# Reshaping a minibinder for a DUF3240 protein

Our target is a bacterial DUF3240 domain-containing protein.

Target sequence: MKEMNCCLTLVCHKSQEERLVDHLLEHPDWVRGFSLTRIEGGSQKEKLPSMLEQVRGRSQRVQIVSVMNCDDAHELIAHLKRHEANPEIAYWMTPVIEFGRLA

Starting minibinder: MSRRERAERLLAEARRAAESGERLDADLRDLARAAYLLGVPALSDDPRAYLHFDLDAGVWIRMRDADGRVRTYSFDADGVPRPVRR

Computed backbone of the complex, before any changes:
Amino acid sequence: MKEMNCCLTLVCHKSQEERLVDHLLEHPDWVRGFSLTRIEGGSQKEKLPSMLEQVRGRSQRVQIVSVMNCDDAHELIAHLKRHEANPEIAYWMTPVIEFGRLA
Amino acid sequence: MSRRERAERLLAEARRAAESGERLDADLRDLARAAYLLGVPALSDDPRAYLHFDLDAGVWIRMRDADGRVRTYSFDADGVPRPVRR
């Protein structure tokens, strides 16, 4: 029985979402579930001071959140670094004090 | 058959199963992929668009139906549908 002691959050552009989700779904031994939410990077969308803000969904990002075992989260990140290396994909891990189900 | 066509058929099957109360005879991971490919993009104007997948509790997705309304479809880990919600 693995302890659910880690919350992994990944943030990527919506163009990268399909590949990340596929990796998560292919590894049920690490990832038992996740939530996926669309978020917007409003600051870049609202500031267009130069040509690098050629606007078309550049601020549209996806947040993926999974409560996992911490060692498994590190294995998943190592896997993603090997297969989906991209400096624009950010992640962080936070401790989970307690995971449970209300039933 | 293309990946997109398979996803369309699976989402249609999921809607039918939820409406009839019948168990969805499909891998819930495939349903999650279908929802990602078609359901989430179809909600591009909804800031609350989301997918929730849990191998132990089931899957929970929001989809836009033909009538334009967004509804929540969910299935337990065995593929048994829960009541459709707004």

Every structure and binding effect here comes from computation, and none from measurement.

## The loops around the binder's first strand

We begin with Asp45Ser, in a binder loop where the aspartate has no lasting contact with the target. Next to the starting design, our incumbent, this mutant is predicted to bind about equally well. Serine makes no lasting contact either, so the charge here seems to matter little. Elsewhere, binder Tyr36 gains a hydrogen bond to target Asp22, but the incumbent stays.

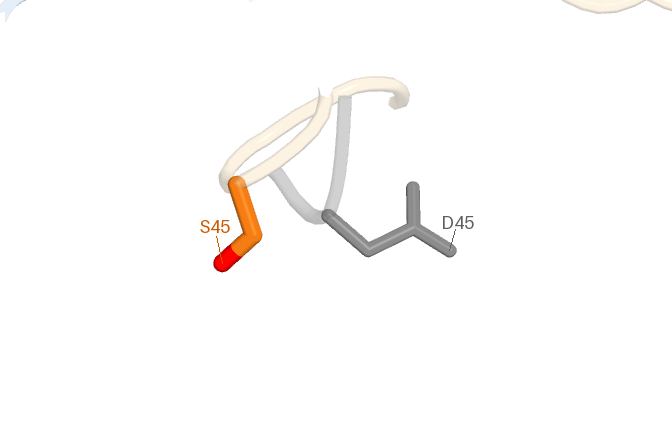
Asp45Ser, with the old side chain in gray and the new in orange; target residues, blue in these close-ups, are too distant to appear. These views use one predicted model apiece and draw its polar contacts as dashes; the description keeps to bonds found in a majority of the models.

Now take Asp54Trp, on the binder's first strand, where the aspartate forms a salt bridge with target Arg101. This substitution is expected to lower affinity sharply. The mutant cannot be placed on the target with confidence, so we have no new contacts to read. Presumably, trading a small charged partner for a bulky neutral ring costs the salt bridge and may crowd the site. We keep Asp54.

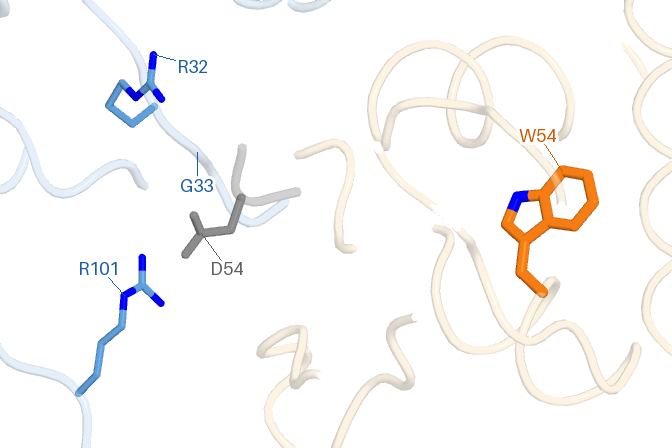
Asp54Trp, laid onto the earlier design's pose, beside target Arg32, Gly33 and Arg101.

One residue along, in a loop, comes Leu55Trp. The leucine rests against target Pro28 and Arg32, and its backbone hydrogen-bonds to that of Arg32. Scored against the incumbent, the mutant's predicted binding is judged better. Tryptophan keeps the same partners, but its broad, flat ring probably covers more of the proline and the arginine side chain. This mutant becomes the incumbent.

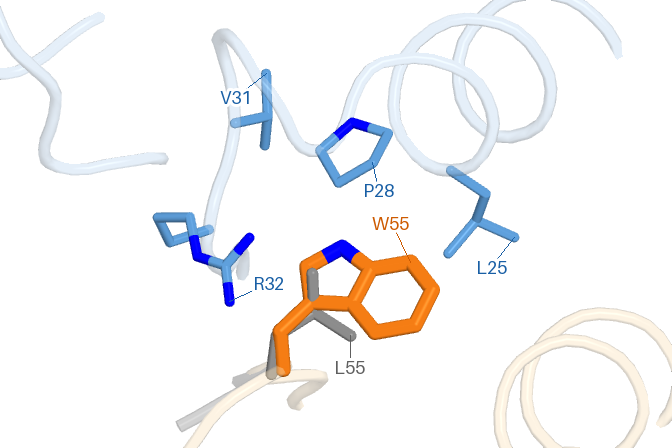
Leu55Trp with target Leu25, Pro28, Val31 and Arg32.

## The second helix and the nearby loops

Let's move to the binder's second helix and Arg33Trp. The arginine makes a salt bridge with target Asp22 and lies against target Leu25. If the binder takes on this substitution, its engagement with the target will likely be impaired. Tryptophan still touches Leu25 and can hydrogen-bond to Asp22, but a neutral ring is probably a poor replacement for a positive charge facing an acidic helix. Arg33 stays.

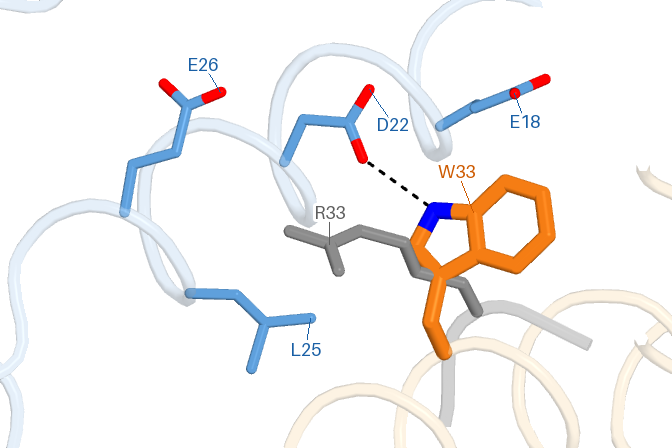
Arg33Trp with target Glu18, Asp22, Leu25 and Glu26.

Asp46Asn removes a charge from a binder loop, at a residue with no persistent partner on the target. Carrying it, the binder is predicted to attach less firmly. Asparagine finds no partner either, so the contacts do not explain the loss. The incumbent is unchanged.

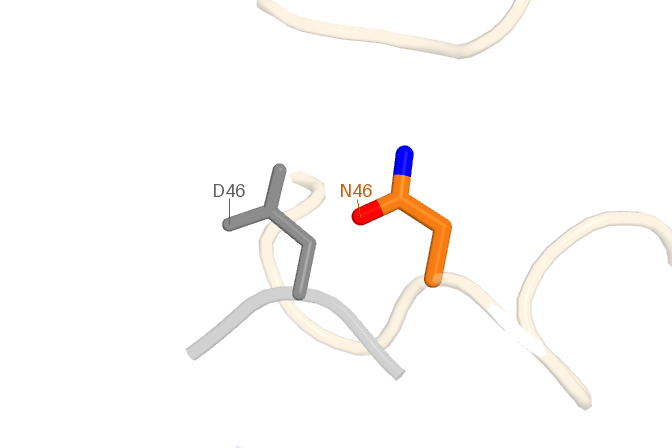
Asp46Asn, with the old binder laid onto the new pose and no target residue near enough to draw.

Arg33His returns us to the helix, and to the arginine that pairs with target Asp22 and leans on Leu25. Next to the incumbent, this mutant is predicted to bind far worse, and no reliable arrangement of the complex emerges. Histidine is shorter than arginine and mostly uncharged at neutral pH. Together with the tryptophan result, this suggests that the position needs both reach and positive charge, so we keep arginine.

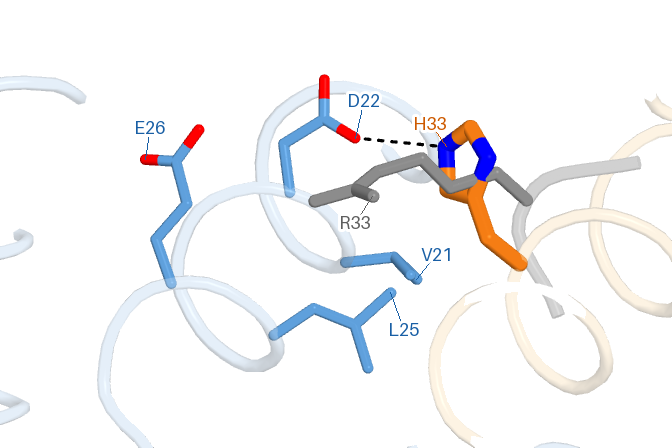
Arg33His with target Val21, Asp22, Leu25 and Glu26.

With Trp55Arg, we replace the binder ring that lies across target Pro28 and Arg32. This substitution is expected to lower affinity. The arginine keeps the backbone hydrogen bond and side-chain contact with Arg32, and adds a hydrogen bond to the backbone of Pro28. However, it stops packing against that proline and brings its own positive charge close to Arg32. Lost packing and repulsion plausibly outweigh the new bond, and Trp55 remains.

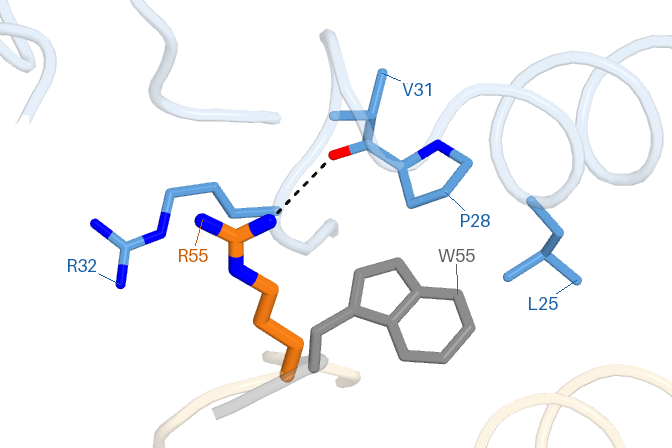
Trp55Arg with target Leu25, Pro28, Val31 and Arg32.

## The strand and its approaches

Ala49Pro sits in the loop just before the binder's first strand, where alanine only grazes target Leu36 and Thr37. When we compare the mutant with the incumbent, its predicted binding comes out better. Proline settles against target Ser35, and neighbouring binder Tyr50 gains contact with target Arg38, although binder Tyr36 loses its hydrogen bond to the backbone of target Glu18. Because proline restricts the backbone, it may hold the start of the strand in a shape suited to pairing. We carry it forward.

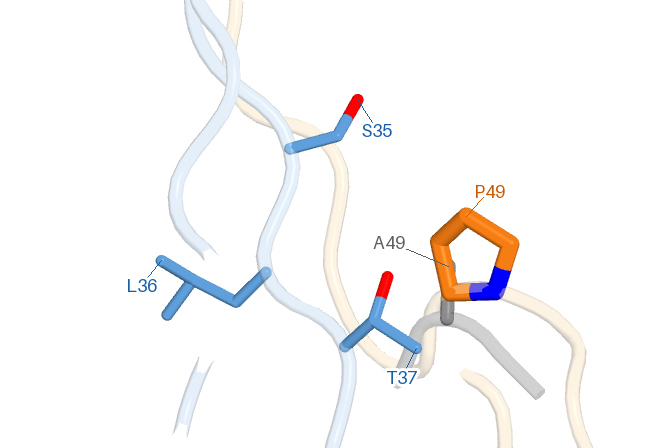
Ala49Pro with target Ser35, Leu36 and Thr37.

On this new background, Trp55Leu restores the binder's original residue in place of the ring contacting target Pro28 and Arg32. With this substitution, engagement with the target will likely be impaired. Leucine reaches the same residues and keeps the backbone hydrogen bond, so the likely difference is how much surface it covers. Tryptophan has now come out ahead of leucine on two backgrounds, and it stays.

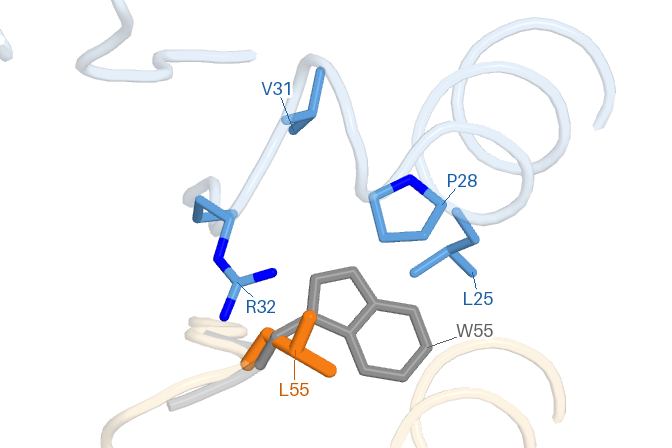
Trp55Leu with target Leu25, Pro28, Val31 and Arg32.

Arg82Gln takes us to a loop near the binder's C-terminus, where the arginine does not consistently touch the target. Carrying glutamine, the binder is expected to attach less firmly. The new residue also stays clear of the target, and the contacts offer no explanation. We retain the arginine.

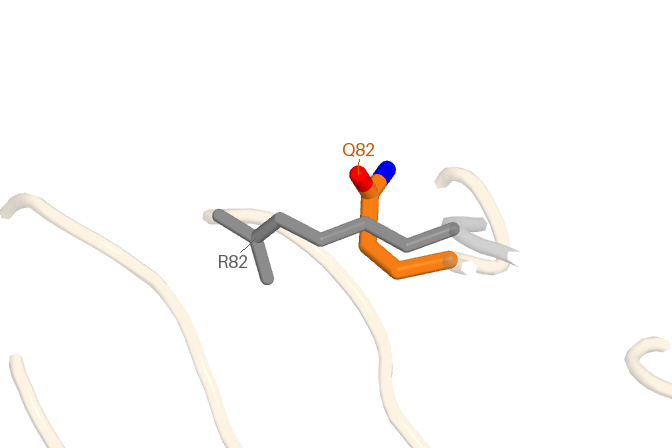
Arg82Gln, with no target residue close enough to show.

Back on the strand, consider Tyr50Glu. This binder tyrosine hydrogen-bonds to target Glu17, lies along target Leu36, Thr37 and Arg38, and pairs its backbone with that of Leu36. Next to the incumbent, the mutant is predicted to bind worse. Glutamate preserves the backbone pairing and the Arg38 contact, but gives up the rest. Elsewhere, binder Tyr36 regains its bond to the target Glu18 backbone, and binder Leu51 reaches target Phe34. These gains apparently cannot replace the ring and its hydroxyl, and an acid near Glu17 may add repulsion. Tyr50 stays.

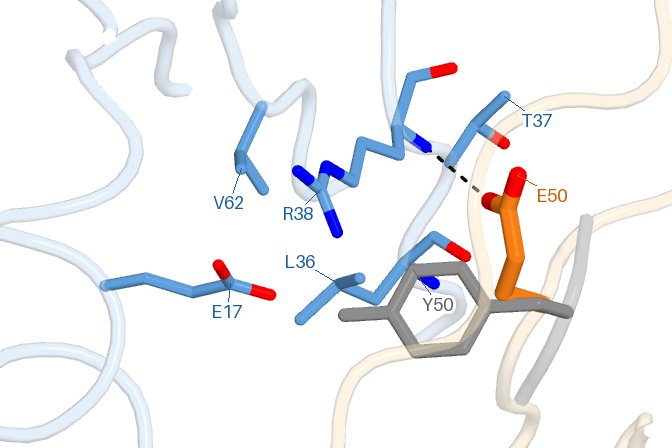
Tyr50Glu with target Glu17, Leu36, Thr37, Arg38 and Val62.

Further along the binder strand is Phe53Ser. The phenylalanine nestles against target Leu25 and Phe34, with a backbone hydrogen bond to Phe34. This substitution is expected to lower affinity severely, and the modelling yields no trustworthy placement for the mutant. Serine could in principle keep the backbone bond, but it is small and polar, and probably leaves the hydrophobic patch uncovered. We keep the incumbent.

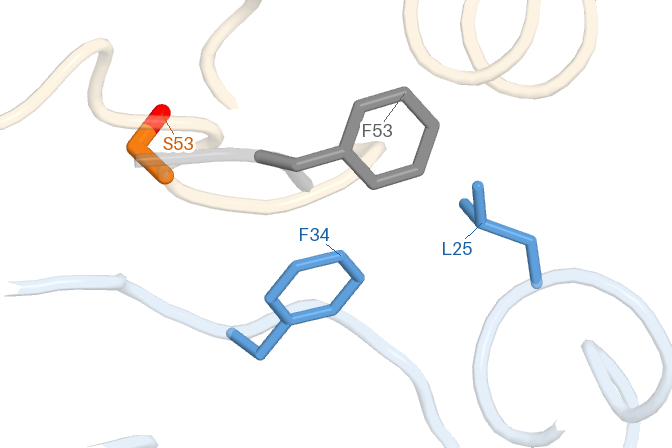
Phe53Ser with target Leu25 and Phe34.

## From the helix through the loop to the strand

Ala42Ser lies in the loop between the binder's second helix and first strand, where alanine makes no sustained contact with the target. Set against the incumbent, the mutant's predicted binding is judged better. Serine makes no such contact either. Its hydroxyl might influence the loop's shape, but the interface itself gives us no explanation. This mutant is our new incumbent.

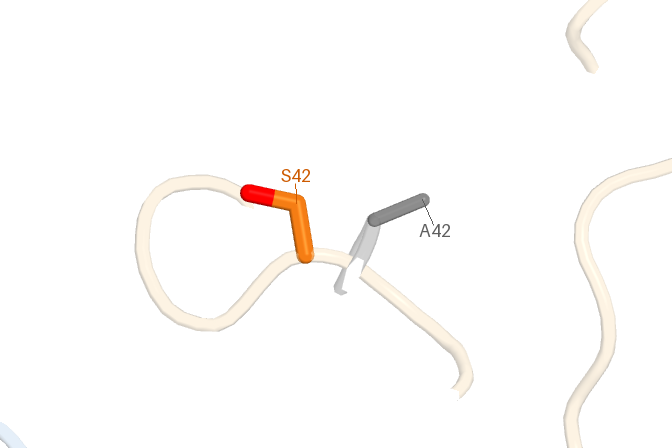
Ala42Ser, with no target residue within drawing distance.

In the same binder loop, Arg48Lys exchanges one positive residue for another. The arginine just brushes target Thr37. If the binder takes on lysine, its engagement will likely be impaired. Lysine brushes Thr37 in much the same way, while binder Tyr36 loses contact with target Leu36. That could reflect a small shift across the interface, though the link is uncertain. Arg48 stays.

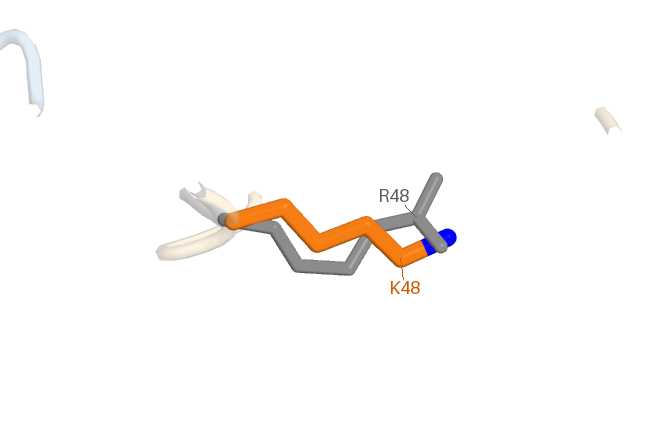
Arg48Lys, with no target residue near enough to be drawn.

Leu51Tyr brings us back to the binder strand, where leucine meets target Leu36 through both its side chain and a backbone hydrogen bond. Carrying tyrosine, the binder is predicted to attach far less firmly, and its position on the target becomes uncertain. A reasonable guess is that the longer, rigid ring and its polar tip do not fit here, and so disturb the pairing of the strands. We hold on to leucine.

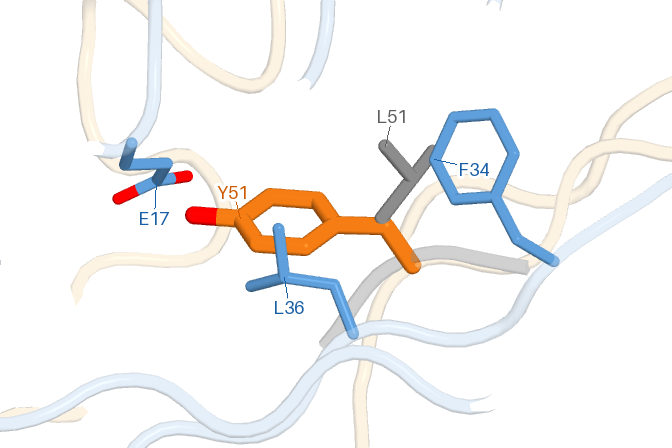
Leu51Tyr with target Glu17, Phe34 and Leu36.

Next door, Tyr50Ile replaces the binder ring that spans target Leu36, Thr37 and Arg38 and hydrogen-bonds to Glu17. Compared with the incumbent, this mutant is predicted to bind worse. Isoleucine keeps the backbone pairing and touches Leu36 and Arg38, but loses Thr37 and the Glu17 bond. Binder Leu51 gains contact with target Phe34, while binder Tyr36 trades its contact with target Leu36 for a backbone hydrogen bond involving target Arg38. Both glutamate and isoleucine therefore suggest that tyrosine's value lies in combining a broad ring with a hydrogen-bond donor. It stays.

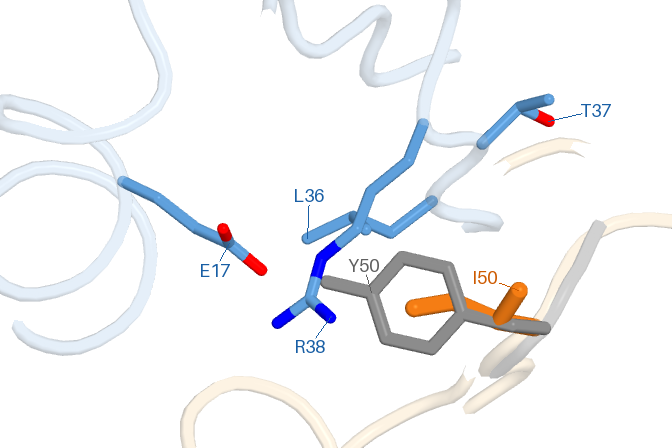
Tyr50Ile with target Glu17, Leu36, Thr37 and Arg38.

Now we turn to Tyr36Leu, on the binder's second helix. The tyrosine contacts target Glu17, Glu18, Val21 and Leu36, and hydrogen-bonds to target Asp22. This substitution is expected to raise affinity. Leucine keeps Glu17, Val21 and target Leu36, and lets go of Glu18 and Asp22. Meanwhile, binder Arg29 and Arg33 gain salt bridges to target Glu26. The smaller side chain may let the helix settle so that those arginines can reach. This mutant takes over as the incumbent.

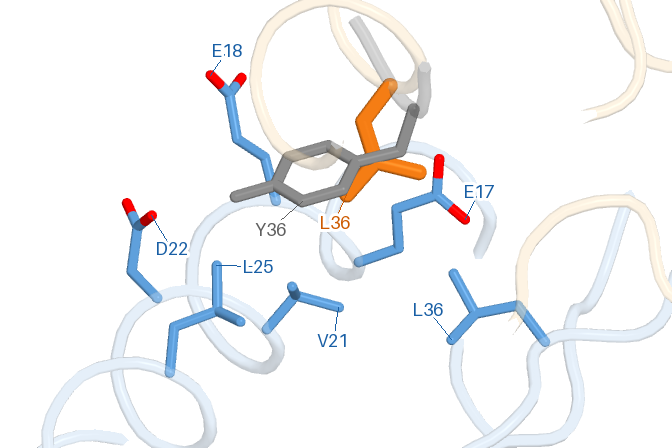
Tyr36Leu with target Glu17, Glu18, Val21, Asp22, Leu25 and Leu36.

Phe53Met puts a flexible hydrophobic chain where the binder's aromatic ring meets target Leu25 and Phe34. Weighed against the incumbent, its predicted binding is judged worse. Methionine keeps those contacts and the backbone bond to Phe34, and binder Trp55 adds a hydrogen bond to the backbone of target Val31. The loss is milder than with serine, which suggests that hydrophobic bulk does part of the job and a rigid ring fills the site best. We keep Phe53.

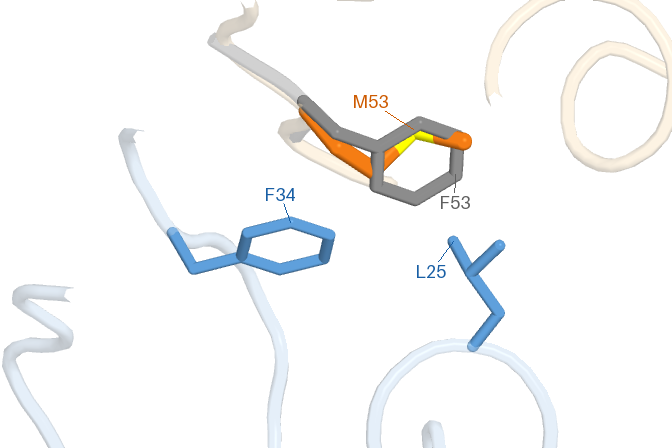
Phe53Met with target Leu25 and Phe34.

## What this target wants

The best design overall carries Tyr36Leu, Ala42Ser, Ala49Pro and Leu55Trp. It is predicted to bind far better than the starting design, with a confidently modelled interface.

Final minibinder: MSRRERAERLLAEARRAAESGERLDADLRDLARAALLLGVPSLSDDPRPYLHFDWDAGVWIRMRDADGRVRTYSFDADGVPRPVRR

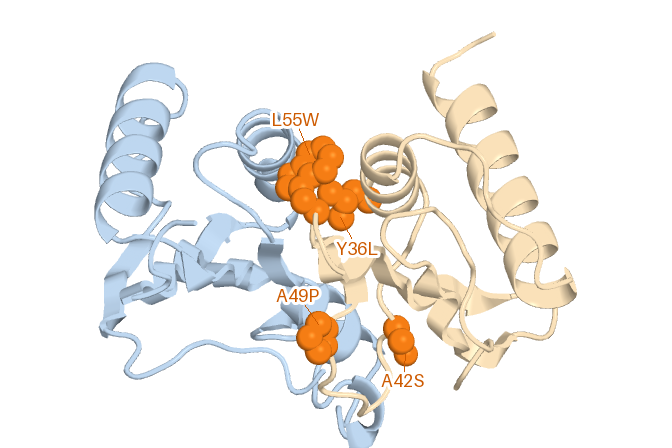
The final complex, with the target in pale blue, the binder in pale orange and the side chains that differ from the start as orange spheres.

The predictions favor a binder strand that pairs with the target's backbone at Phe34 and Leu36, entered through a proline at binder position 49. Along it, they favor tyrosine at 50 to reach target Glu17, a compact leucine at 51, and phenylalanine at 53 against target Leu25 and Phe34. Beyond that, they favor aspartate at 54 for target Arg101, and tryptophan at 55 across target Pro28 and Arg32. Binder His52 and Asp56 contact target Ser35 and Arg32 respectively, though neither was varied.

Facing the target's acidic helix, the predictions favor arginine at binder position 33, which pairs with Asp22 and Glu26. Binder Arg3 and Arg29, also untested, add salt bridges to Glu18 and Glu26. At binder position 36, leucine suits the patch around target Val21 and Leu36 better than tyrosine does. In the binder's loops, Ser42, Asp46, Arg48 and Arg82 are preferred over the alternatives tried, for reasons the contacts leave unclear.

What should we avoid? The predictions argue against positive charge at binder position 55, beside target Arg32, and against giving up the rings at 50, 53 or 55. Above all, they warn against histidine at 33, a small polar residue at 53, and bulky aromatics at 51 or 54.